The target is a death domain-containing protein from Oncorhynchus, the genus of Pacific salmon and trout, and the sequence used here may be just one domain of it. The site is a mostly helical surface where a stretch near the N-terminus lies beside a later helix.

Target sequence: MDSSMYLYDVPPVLMEKFCKIIDSGDDSLGWRGLAARIVPSWTEVRRAERLEAIGKSPTRELIWSWAQQNKTVGDLVKVLEDMAHGRLLVMS

The binder is a nanobody (VHH), starting from this sequence: DVQLQASGGGSVQAGGSLRLSCVASQNIFSGAILGWYRQVPGSQRERVALINEYHTGYAGSVEGRFTISRDNAKNSIYLQMNNLKPEDSAVYYCRARGVEEYWGQGTQVTVSS

Structure prediction before any mutation:
Amino acid sequence: MDSSMYLYDVPPVLMEKFCKIIDSGDDSLGWRGLAARIVPSWTEVRRAERLEAIGKSPTRELIWSWAQQNKTVGDLVKVLEDMAHGRLLVMS
Amino acid sequence: DVQLQASGGGSVQAGGSLRLSCVASQNIFSGAILGWYRQVPGSQRERVALINEYHTGYAGSVEGRFTISRDNAKNSIYLQMNNLKPEDSAVYYCRARGVEEYWGQGTQVTVSS
């Protein structure tokens, strides 16, 4: 998968698998960790919380909004690496 | 062997409307990202509008003026283009991206002042 691929071009099957993983993750490795890095305000976090409360995927909504800014797979990988590194530092 | 057929382009004065259609020869829309792109000669093809099972998304330059929709029974997607401007002139391509990627042949839209 090319790191320059726009997020809105990622095959839907792959994106849905990704969303399920993040939606089920711990706070720092889940959608809240993602939101902390890619959304500009608490208003967006509250919207994601409301979606979760009604059984919808917060990650799907966050990624779609971010993808509209022409973000790429490479952009997402950098965010995920930062989330993972933060978790490892806390655990050590 | 799967074909996307785009149609509905034409010439219109600024402020006018056009409706583009894209018909798939087989049912390929389930679980796919569907959309319209446009290209002016010498430039890269740019995203205009996308639709999937959950969302629609638009380029900022067309938001509020263009509406994407789908009709699964007809294997079709549409782009309603209102309040057209000369800068909307381009060849418009439909695209379906699921397991595989398909592009239509394009339909020309020309908007005159």

In the starting model, the binder's CDR2 lies against target R60, E61 and W64 on the later helix. Other binder residues, from the CDRs and the framework, meet target Y8, D9, P11, P12 and Q68. All structures and outcomes here come from computation, and none is measured in an assay. Each candidate is made from the baseline, the best design so far, and compared with it.

## G57→A and R95→S

Binder G57 in CDR2 grazes target W64 and Q68, while binder R95 in CDR3 forms a salt bridge with target D9. Changing them to alanine and serine, respectively, is predicted to be damaging. The candidate cannot be placed reliably on the target. Serine cannot supply the charge that pairs with target D9, which is a plausible cost, but the effects of the two mutations cannot be separated.

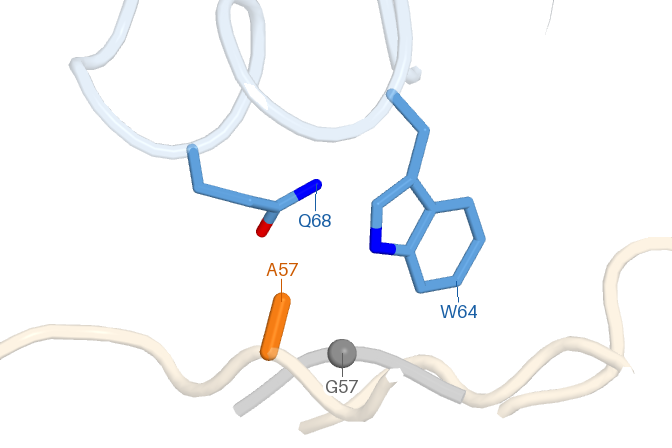
G57→A beside target W64 and Q68, with the old side chain in gray, the new one in orange and target residues in blue. Here and below, any dashes link polar atoms that lie close in one sampled model; the discussion ignores those that don't recur across predictions.

## R97→N

This mutation shortens and neutralizes a CDR3 arginine that rests against target P11. It is predicted to be strongly advantageous, and the candidate becomes the baseline. Binder N97 makes only light contact with target D9, V10, P11 and P12, so new contacts do not explain the gain. A small neutral residue may simply fit this proline-rich stretch more easily than a long charged one.

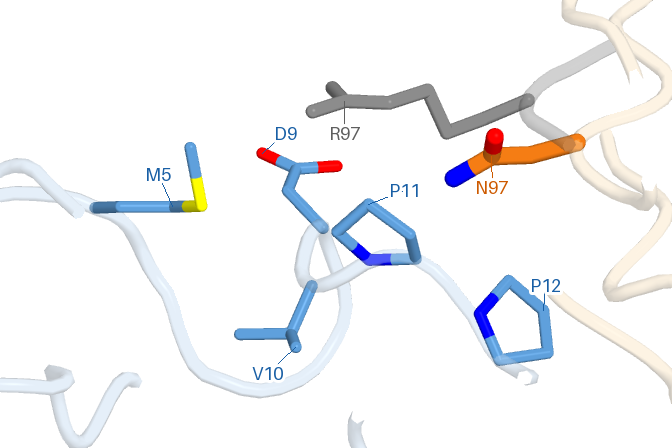
R97→N with target M5, D9, V10, P11 and P12.

## G31→T

In CDR1, threonine replaces a glycine that just reaches target P12. The change is predicted to be damaging and is dropped. Binder T31 finds no consistent partner on the target, leaving little in the contacts to explain the result. One possibility is that a branched side chain disfavors a loop shape that glycine allows.

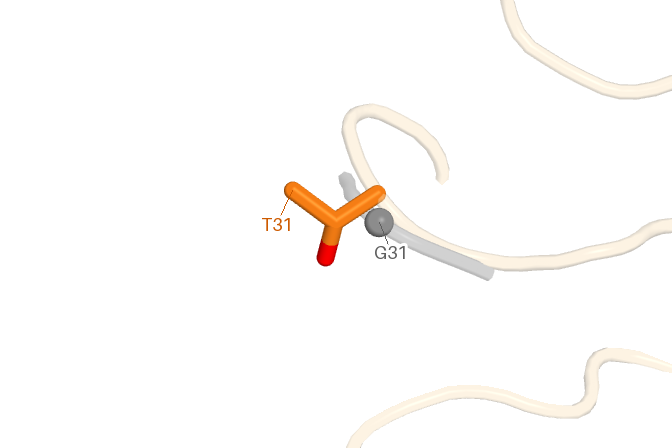
G31→T, with no target residue near enough to be drawn.

## N52→D and N97→R

Binder N52, which lies against target W64, becomes aspartate, and binder N97, which skims target D9 through P12, returns to arginine. Together they are predicted to be damaging. Binder D52 still meets target W64, binder R97 leans on target P12, and binder H55 gains contact with target R60. Undoing the favorable R97→N probably contributes to the loss, and the effect of aspartate alone is unknown.

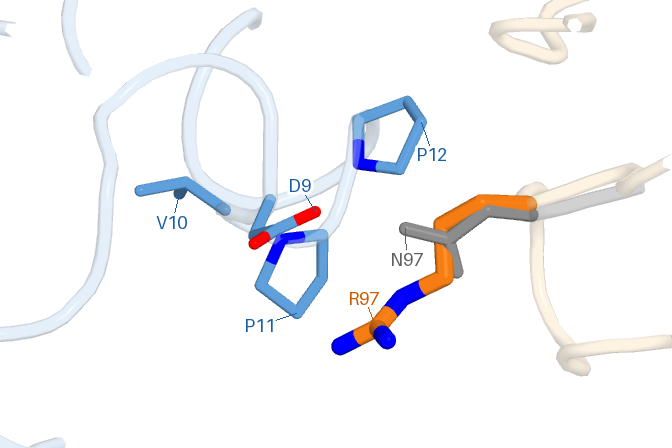
N97→R with target D9, V10, P11 and P12.

## L50→V

Binder L50 in CDR2 sits against two aromatic target residues, Y8 and W64. Shortening it to valine is predicted to be severely damaging, and the model yields no dependable arrangement of the complex. Valine is also hydrophobic, so the likely issue is shape: it branches closer to the backbone and may not fit against both rings as leucine does.

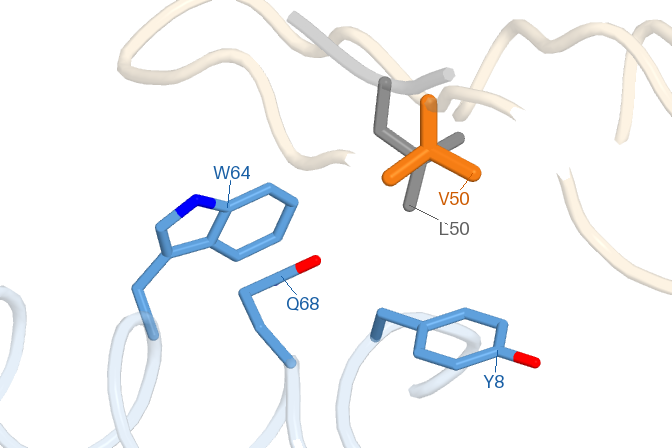
L50→V with target Y8, W64 and Q68.

## T56→Y

Tyrosine takes the place of binder T56, a CDR2 residue whose backbone hydrogen-bonds to target W64. This candidate is predicted to be damaging. Binder Y56 only brushes target W64, and the hydrogen bond is gone. Any residue has backbone atoms to offer, so the loss suggests that the larger side chain shifts the loop out of position.

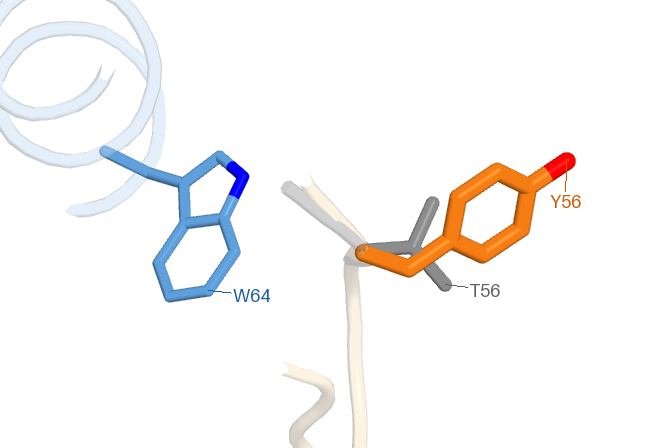
T56→Y with target W64.

## Y58→R

Binder Y58, also in CDR2, has only a glancing contact with target Q68. An arginine here is predicted to be highly damaging. No trustworthy pose emerges, and so faint an original contact does not account for so large an effect. The ring may help support the nanobody's own surface, or the added charge may be poorly accommodated.

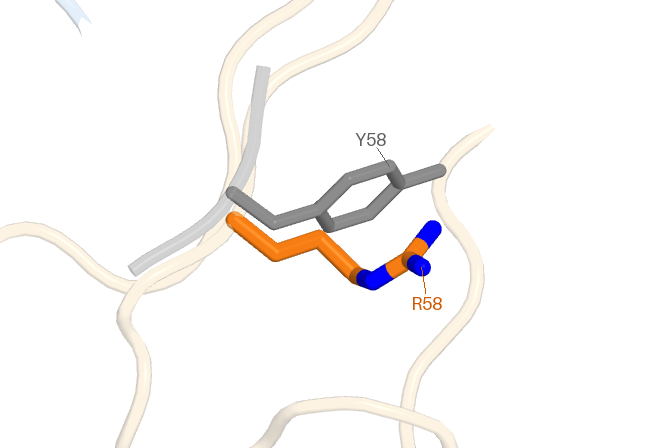
Y58→R, with no target residue within drawing distance.

## G57→Y

This candidate puts a large aromatic ring at binder G57, which lightly touches target W64 and Q68. The mutation is predicted to be very damaging, and the binder's placement becomes uncertain. Glycine has only a hydrogen for a side chain, which probably lets CDR2 approach the target helix more closely than a bulky residue would.

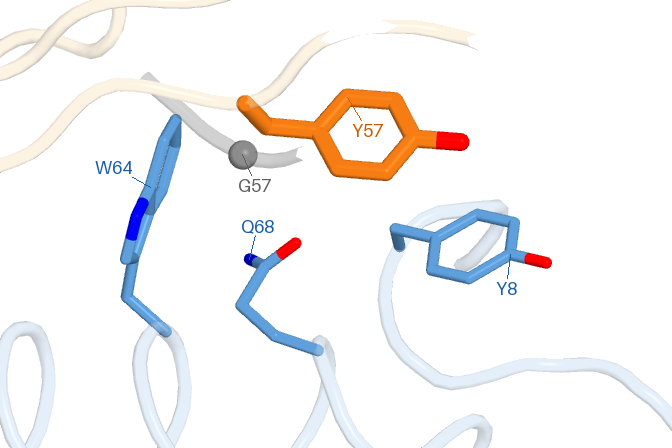
G57→Y with target Y8, W64 and Q68.

## L50→Y

The binder leucine that nestles against target Y8 and W64 becomes tyrosine. This too is predicted to be severely damaging, with no reliable complex to inspect. Aromatic neighbors do not guarantee room for another ring. Since both a smaller and a larger residue fare badly, the position seems to depend on leucine's particular size and shape.

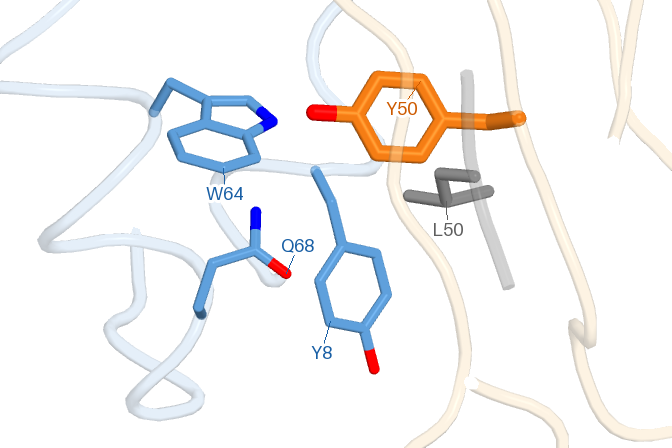
L50→Y with target Y8, W64 and Q68.

## G98→L

Leucine replaces binder G98, a CDR3 residue in marginal contact with target P12. The mutation is predicted to be advantageous and joins R97→N in the baseline. Binder L98 presses against target V13, and the backbones of the two residues share a hydrogen bond. Next door, binder N97 now settles onto target P12. The gain plausibly comes from covering a hydrophobic side chain while securing the loop through its main chain.

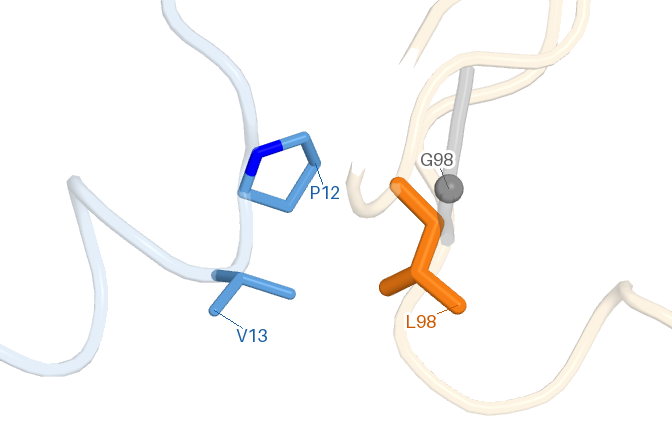
G98→L with target P12 and V13.

## N52→F and E53→D

Two CDR2 neighbors change together: binder N52, which contacts target W64, and binder E53, which has no lasting target contact. The pair is predicted to be advantageous, and both are carried into the baseline.

Binder F52 spans target P12, R60 and W64, and binder D53 forms a salt bridge with target R60. Binder Y54 moves from target R60 to target K56. A phenyl ring suits the nonpolar faces of proline and tryptophan, and the shorter acid may hold its charge in a better place. This candidate alone does not show how much each contributes.

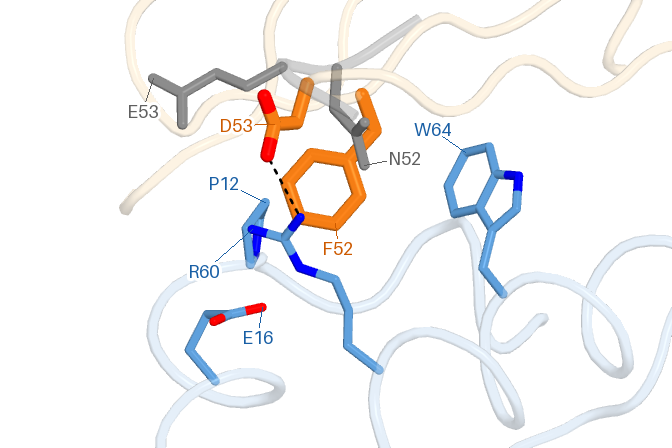
N52→F and E53→D with target P12, E16, R60 and W64.

## R95→K

Binder R95, the salt-bridge partner of target D9, is exchanged for lysine. The swap is predicted to be tolerated, with essentially no change, so the baseline keeps arginine. Binder K95 preserves the salt bridge, although a contact between binder V99 and target V13 disappears. Positive charge appears to matter more here than which side chain supplies it.

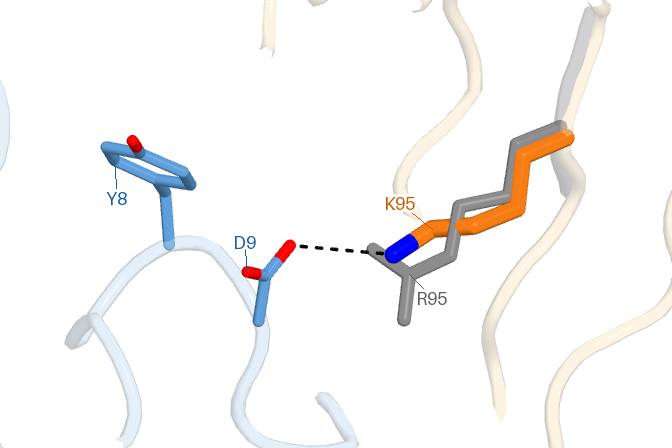
R95→K with target Y8 and D9.

## G57→R

Binder G57, at the edge of target W64 and Q68, now receives a long, flexible, charged side chain. Arginine is predicted to be strongly damaging and leaves the binding geometry unresolved. Tyrosine has very different chemistry and a similar outcome, which points to a lack of space or a backbone shape that needs glycine.

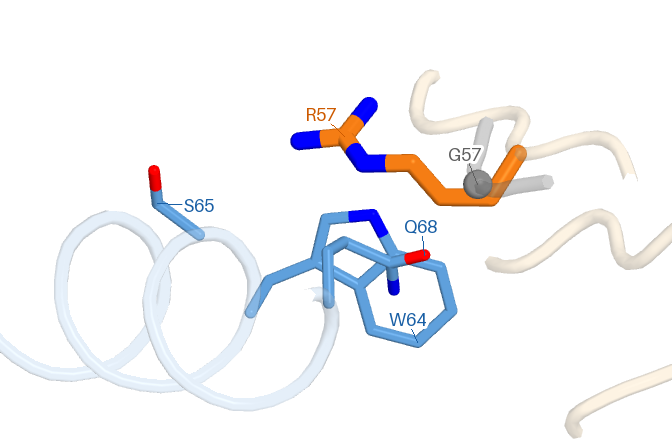
G57→R with target W64, S65 and Q68.

## D53→Y

Binder D53 pairs its negative charge with target R60. Replacing it with tyrosine is predicted to be highly damaging. Binder Y53 hardly reaches target R60, and binder Y54 loses its contact with target K56. With binder F52 still present, this suggests that the aspartate matters in its own right, through the salt bridge and perhaps by positioning its neighbor.

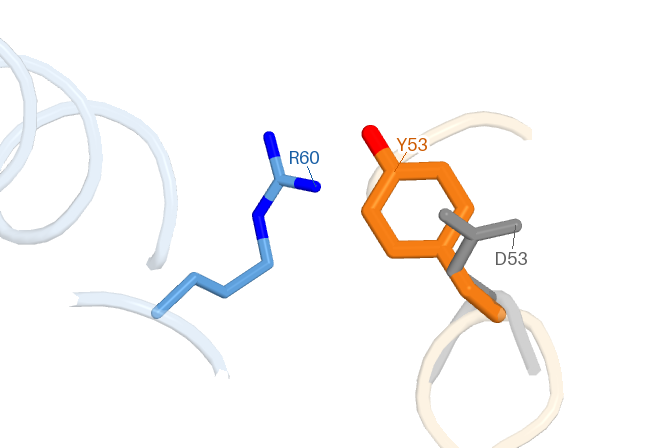
D53→Y with target R60.

## F52→I

Isoleucine replaces the binder phenylalanine that covers target P12, R60 and W64. The effect is predicted to be severely damaging. Binder I52 contacts target W64 and Q68 but gives up target P12 and R60. Binder Y54 also parts from target K56, and binder V99 from target V13. Losses in both CDR2 and CDR3 suggest that the flat ring helps seat the whole binder in a way that hydrophobicity alone does not.

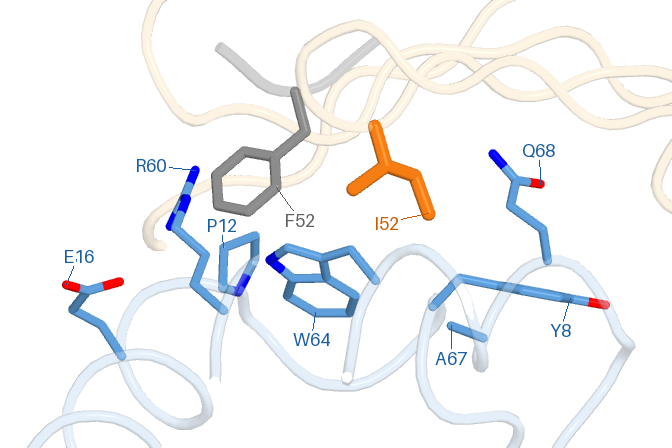
F52→I with target Y8, P12, E16, R60, W64, A67 and Q68.

## L50→F and T56→Q

Phenylalanine replaces binder L50, which rests on target Y8 and W64, and glutamine replaces binder T56, whose backbone bonds to target W64. The combination is predicted to be very damaging, and no credible pose is obtained. A poor fit at binder position 50 would agree with the valine and tyrosine results, but the glutamine may also contribute.

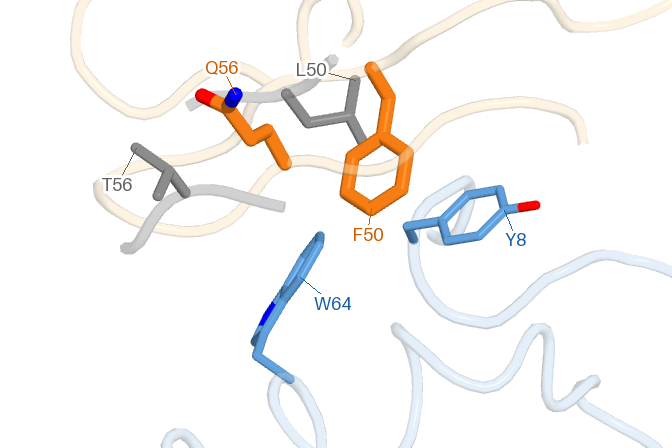
L50→F and T56→Q with target Y8 and W64.

## The resulting design

The best design overall carries N52→F, E53→D, R97→N and G98→L. It is predicted to be far better than the starting nanobody, and its interface is modelled with confidence.

Final sequence: DVQLQASGGGSVQAGGSLRLSCVASQNIFSGAILGWYRQVPGSQRERVALIFDYHTGYAGSVEGRFTISRDNAKNSIYLQMNNLKPEDSAVYYCRANLVEEYWGQGTQVTVSS

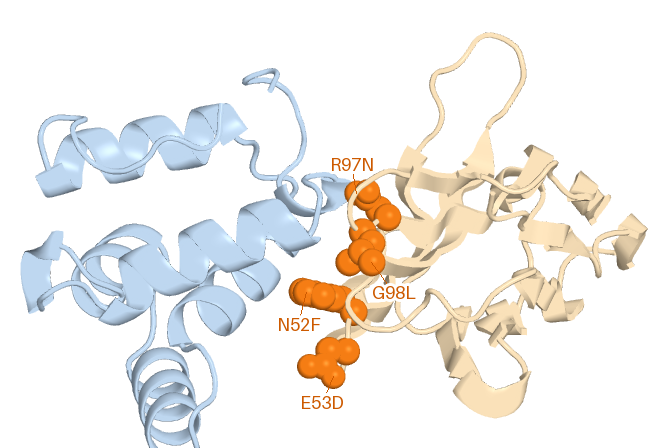
The whole final complex, with the target in pale blue, the binder in pale orange and the side chains that differ from the start as orange spheres.

## What this target wants from a binder

The predictions favor a CDR2 fitted closely around target W64. That means leucine at binder position 50, against target Y8 and W64, and phenylalanine at 52, linking target P12, R60 and W64. Aspartate at binder position 53 pairs with target R60, threonine at 56 keeps the backbone hydrogen bond to target W64, and glycine at 57 appears to allow a close approach.

In CDR3, they favor a positive charge at binder position 95, either arginine or lysine, opposite target D9. Position 97 does better with compact, neutral asparagine, which in the final model lies on target P12 and hydrogen-bonds to the backbone of target D9. Leucine at binder position 98 covers target V13 alongside binder V99.

Other contacts in the final model are untested by mutation. Binder I33 meets target P12 and W64, binder Y54 meets target K56, and binder H55 lies against target R60, E61 and W64. From the framework, binder Y37 hydrogen-bonds to target D9, while binder R47 rests on target Y8 and hydrogen-bonds to target Q68 and N70.

The predictions argue against resizing binder L50, adding bulk at 57, putting tyrosine at 53 or 56, trading the ring at 52 for isoleucine, or restoring arginine at 97. They also favor keeping binder G31 and Y58, where the tested replacements are costly even though both residues scarcely touch the target.